Biochemist: The target is human protein lin-7 homolog B: MAALVEPLGLERDVSRAVELLERLQRSGELPPQKLQALQRVLQSRFCSAIREVYEQLYDTLDITGSAEIRAHATAKATVAAFTASEGHAHPRVVELPKTDEGLGFNIMGGKEQNSPIYISRVIPGGVADRHGGLKRGDQLLSVNGVSVEGEQHEKAVELLKAAQGSVKLVVRYTPRVLEEMEARFEKMRSARRRQQHQSYSSLESRG

The starting design is a 67-residue minibinder: QEFEFPSIEDYEDALAELAGMLEPEKRDLEEMYRRTGSPEVRRDLAELIATVARIMAKLRALAGTRV

Where do they meet?

Structural biologist: The binder's two helices lie against a largely hydrophobic helical surface of the target, including Leu20, Leu38, Phe46 and Ile50, bordered by Asp13, Arg16 and Arg23. Its tail pairs with the target strand carrying Phe105 and Ile107. All structures and outcomes here are computed predictions, plausible but unconfirmed by measurement.

Biochemist: How does E2P/I8F/E17R/E25R compare with the start?

Structural biologist: It ranks higher and becomes the baseline. Binder Phe8 keeps isoleucine's contacts with target Met181, Glu182 and Phe185 and also reaches Met108, so the ring may fill this patch better. Both arginines keep the glutamates' packing partners, and position 2 stays free. No single mutation can take the credit.

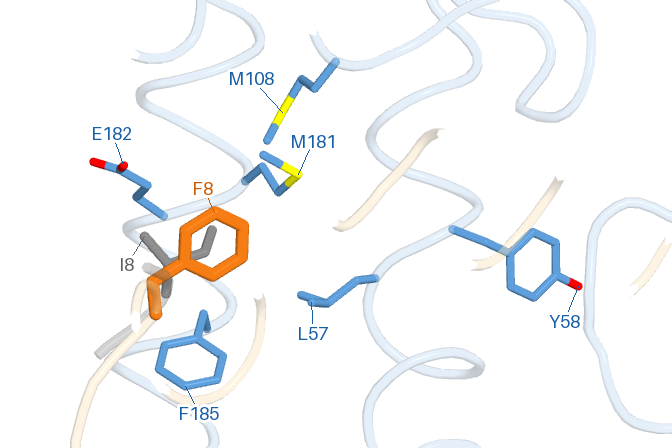
I8F beside target Met108, Met181, Glu182 and Phe185, with the old side chain gray, the new orange and target residues blue. Each close-up shows one of several predicted models, with close polar atoms joined by dashes; the discussion ignores those that don't recur across predictions.

Biochemist: What about adding S7L/Y11L?

Structural biologist: That ranks higher too, and both carry forward. The contacts don't explain why. Binder Tyr11 hydrogen-bonds to the backbone of target Ile50 and Tyr54 and packs broadly, whereas Leu11 keeps only target Val53. Binder Leu7 finds no lasting partner, and the pose changes.

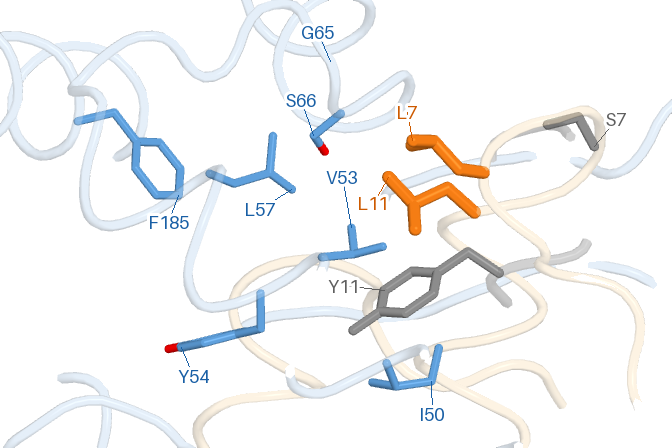
Y11L and S7L with target Ile50, Val53, Tyr54 and Phe185.

Biochemist: And L11Y/V41I on that baseline?

Structural biologist: It ranks about level, so neither is kept. The binder moves, and its Tyr11 recovers the backbone hydrogen bonds. Binder Ile41 meets target Glu29 and Leu30 just as valine does. Extra contacts need not raise the ranking.

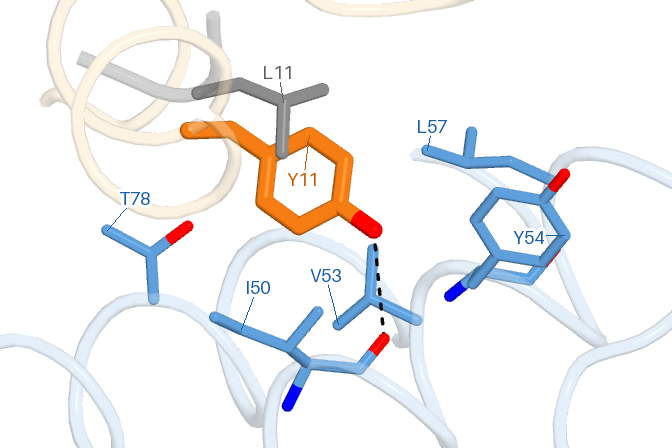
L11Y near target Ile50, Val53, Tyr54 and Leu57, with the old binder overlaid on the new pose.

Biochemist: What does Q1S/F3I/L11Y/V41I do?

Structural biologist: The ranking hardly moves, and the baseline stands. In an altered pose, binder Tyr11 regains its hydrogen bonds, and the previously free position 3 bonds through its backbone to target Arg45. However, binder Asp28 loses its salt bridge to target Lys34, so gains and losses may cancel.

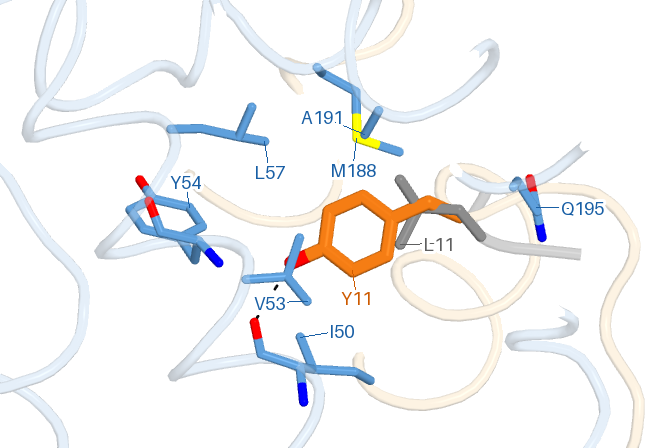
L11Y among target Ile50, Tyr54, Met188 and Gln195, with the old binder superimposed.

Biochemist: How about F3D/S38R/K58Y/A63H?

Structural biologist: This mutant ranks lower. Binder Lys58 forms a salt bridge with target Asp13 and hydrogen-bonds to the nearby backbone. Tyr58 still hydrogen-bonds to that aspartate but lacks the complementary charge. Binder position 63 also loses its backbone bond to target Asn106. Those losses may outweigh binder Arg38's new salt bridge with target Glu29, though the whole binder moves too.

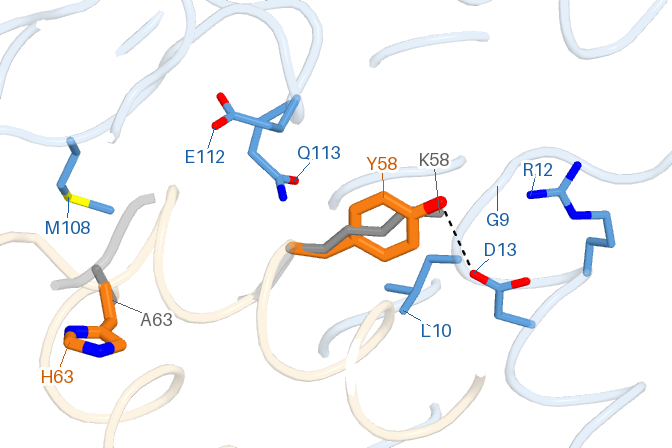
K58Y and A63H near target Asp13, Met108 and Gln113, with the old binder superimposed.

Biochemist: And L11P/V41I/E47K/T51L?

Structural biologist: It ranks far lower. E47K removes the salt bridge to target Arg16, and binder Leu51 brings extra bulk against that same arginine. Proline at binder position 11 lacks a backbone amide hydrogen and may disturb the first helix. As the complex rearranges, binder Asp44 also loses its salt bridge to target Arg23. Any of these could contribute.

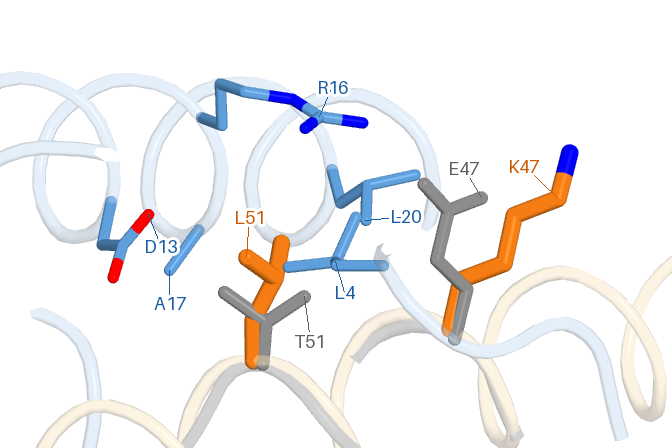
T51L and E47K beside target Asp13, Arg16 and Leu20, with the old binder superimposed.

Biochemist: Where does F3I/E12M/D28E/P39E land?

Structural biologist: About even with the baseline, which stays. Binder Ile3 gains packing against target Arg45, Phe46 and Ala49. E12M trades a salt bridge with target Arg121 for contact with target Met108, while D28E keeps touching target Lys34 without the salt bridge. Binder position 39 remains off the interface.

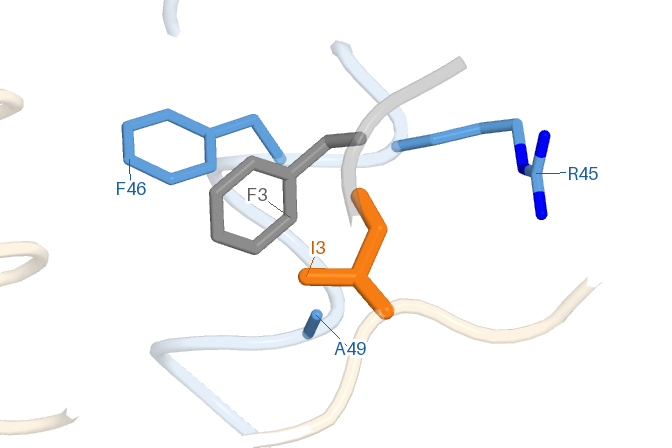
F3I with target Arg45, Phe46 and Ala49, the old binder superimposed.

Biochemist: What happens with L7S/L11Y/E12Q/V41I?

Structural biologist: It ranks higher and becomes the baseline. Binder Tyr11 again bonds to the target backbone, nestling against Ile50, Val53, Leu57 and Phe185, and binder Pro6 recovers a backbone bond to target Arg189. E12Q gives up the salt bridge with target Arg121. Since L11Y/V41I alone ranks level, L7S, E12Q or both make the difference in this setting. Perhaps serine suits the loop better than a leucine with nothing to pack against.

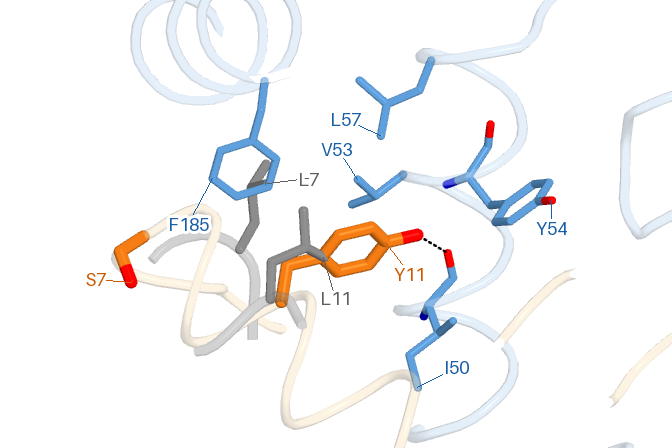
L11Y and L7S near target Ile50, Tyr54, Leu57 and Phe185, with the old binder superimposed.

Biochemist: From there, what about Q1V/E47Y/A61L/T65N?

Structural biologist: That ranks lower. Binder Tyr47 still touches target Leu20 but cannot replace glutamate's salt bridge to target Arg16. A61L loses a backbone hydrogen bond with target Gly109, the leucine lying against target Tyr58 and Gln113 instead. Binder Asn65 keeps threonine's hydrogen bonds but loses target Val157, plausibly for want of a methyl group.

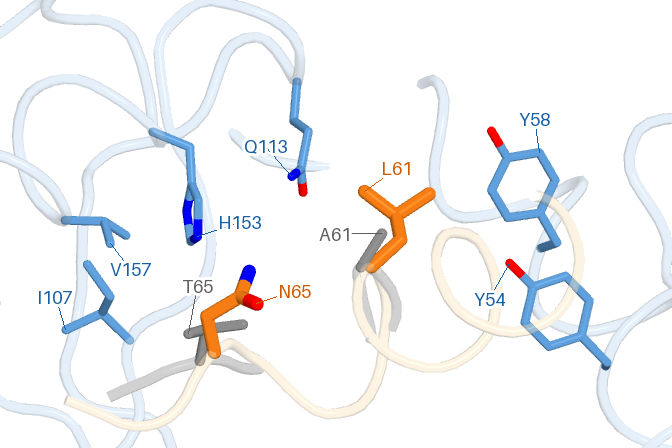
T65N and A61L with target Tyr58, Gln113, His153 and Val157, the old binder superimposed.

Biochemist: How does S7H/L45E/R60L/V67I fare?

Structural biologist: Its rank is essentially unchanged, and it isn't kept. Binder Val67 pairs with the backbone of target Leu103 and Phe105, but in the new pose Ile67 sits against target Val79. Binder His7 hydrogen-bonds to target Tyr173, and binder Glu45 retains leucine's neighbors. The contacts leave unclear why this rearrangement matters so little.

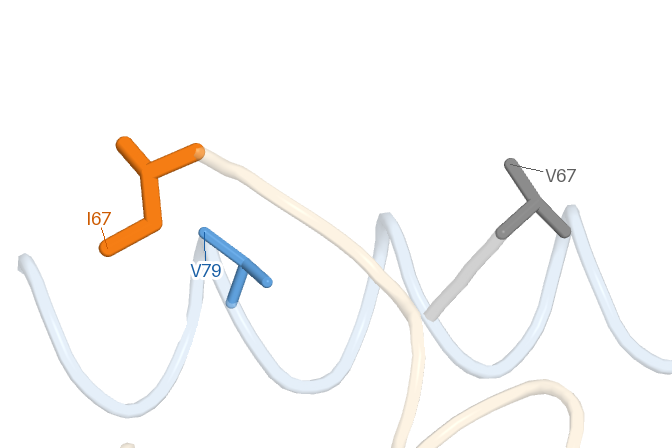
V67I and target Val79, with the old binder superimposed.

Biochemist: And M32L/V67I?

Structural biologist: Roughly a tie, so the baseline holds. Here binder Ile67 keeps the backbone pairing and fits among target Leu103, Phe105, Val157 and Leu160, suggesting room for either branched side chain. Binder Leu32 retains methionine's contacts with target Pro31, Lys34 and Leu35 but falls short of Leu30.

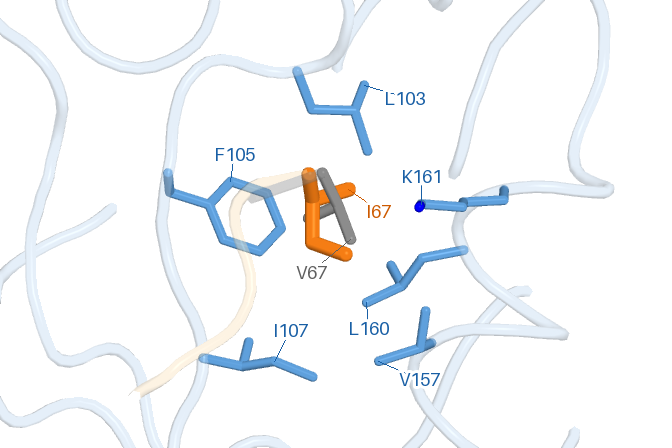
V67I among target Leu103, Phe105, Val157 and Leu160.

Biochemist: What about M32L/T51F/I55L/A61M?

Structural biologist: The combination ranks lower. M32L makes the same contacts as in the previous tie, so suspicion falls elsewhere. T51F exchanges target Asp13 and Ala17 for Arg16 and Leu20, and I55L also leaves target Asp13. A61M loses the backbone bond to target Gly109. Binder positions 51 and 61 may have little room for bulk.

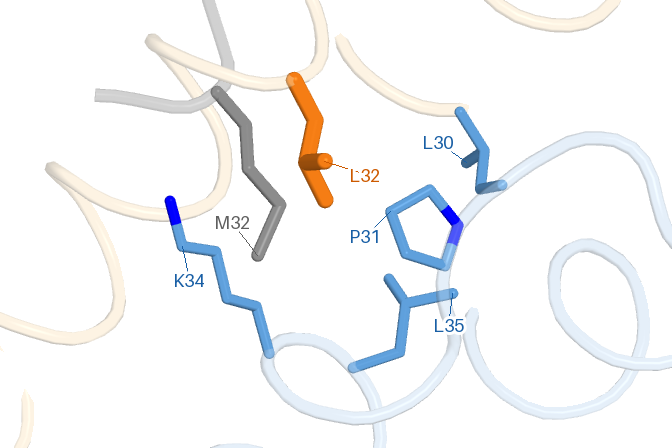
M32L beside target Leu30, Pro31, Lys34 and Leu35.

Biochemist: How does L18F/S38H/E47W/A57H compare?

Structural biologist: It ranks lower than the baseline. Binder Phe18 keeps leucine's partners and adds target Val41, although binder Leu22 loses that contact. The histidines gain hydrogen bonds to target Glu29 and Glu112. Binder Trp47, however, only rests against target Arg16, and the missing salt bridge is a plausible cost.

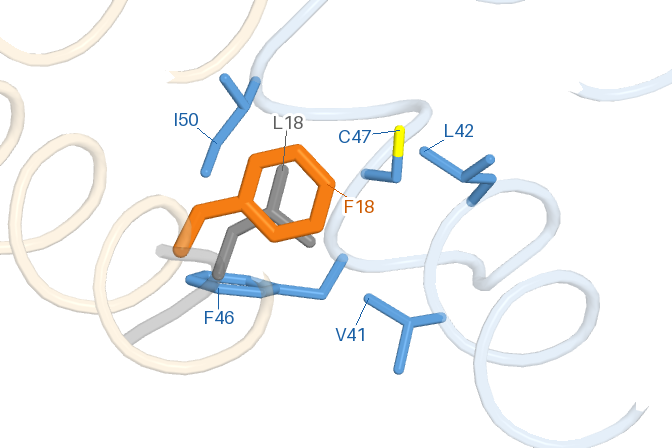
L18F with target Val41, Phe46, Cys47 and Ile50.

Biochemist: And L15A/R17E/E47K/A61F?

Structural biologist: This one also ranks lower. Binder Lys47 puts a positive charge near target Arg16 and Arg23, probably turning attraction into repulsion. A61F forfeits the bond to target Gly109, and L15A leaves only a glancing contact with target Ile50. Binder position 17 meets target Phe46 with either charge.

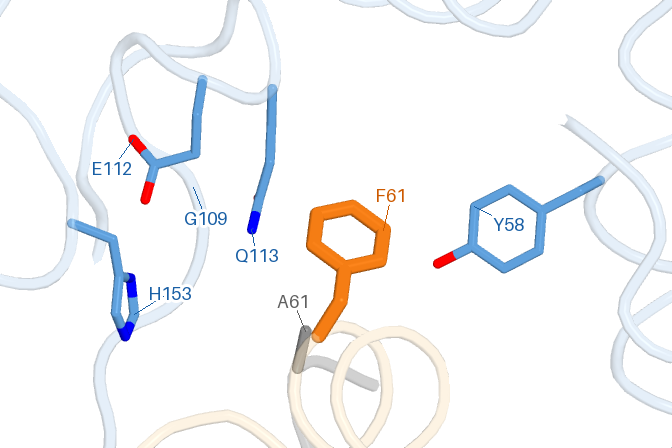
A61F near target Tyr58, Gly109, Gln113 and His153.

Biochemist: What does R17I/L18G/L45W/L62V do?

Structural biologist: It ranks about the same and isn't carried forward. L18G removes most of that position's packing against target Phe46, Cys47 and Ile50. L45W loses target Leu24, and L62V loses target Met181 while keeping Tyr54 and Tyr58. New contacts, such as binder Leu15 with target Tyr54, may compensate, but the tolerance is largely unexplained.

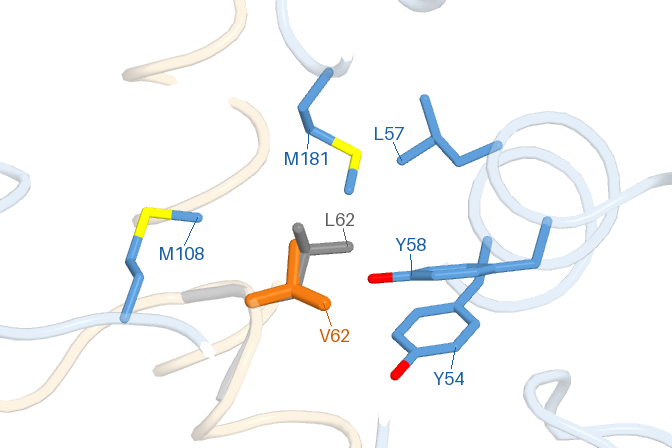
L62V beside target Tyr54, Tyr58 and Met181.

Biochemist: Which design is best overall?

Structural biologist: The baseline reached through L7S/L11Y/E12Q/V41I. It differs from the start by E2P/I8F/E12Q/E17R/E25R/V41I, ranks far higher and has a confidently predicted interface.

Its sequence is: QPFEFPSFEDYQDALARLAGMLEPRKRDLEEMYRRTGSPEIRRDLAELIATVARIMAKLRALAGTRV

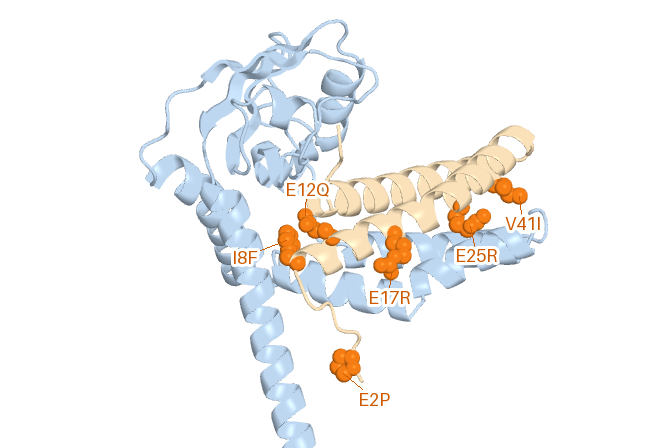
The final complex, with the target pale blue, the binder pale orange and side chains that differ from the start as orange spheres.

Biochemist: So what does this target want from a binder?

Structural biologist: The predictions favor a hydrophobic face edged with matching charges, though grouped mutations make each preference an inference. In the best design, binder Phe8 covers the patch around target Met181 and Phe185, while Tyr11 combines packing with backbone hydrogen bonds, leucine being a workable alternative. Binder Met21, Leu22, Met32, Ile41, Leu48 and Ile55 extend the nonpolar face. In the tail, Thr65 and a branched hydrophobic residue at 67 pair with the target strand.

At the edge, the favored arrangement sets binder Asp44 and Glu47 against target Arg23 and Arg16, and binder Arg54 and Lys58 against target Asp13. Small residues appear to suit binder positions 51 and 61, with Ala61 bonding to the backbone of target Gly109. The predictions argue against replacing binder Glu47 or enlarging Thr51 or Ala61, since every mutant doing so ranks lower. More tentatively, they disfavor proline at binder position 11, a bulky residue at 38 and loss of the positive charge at 58.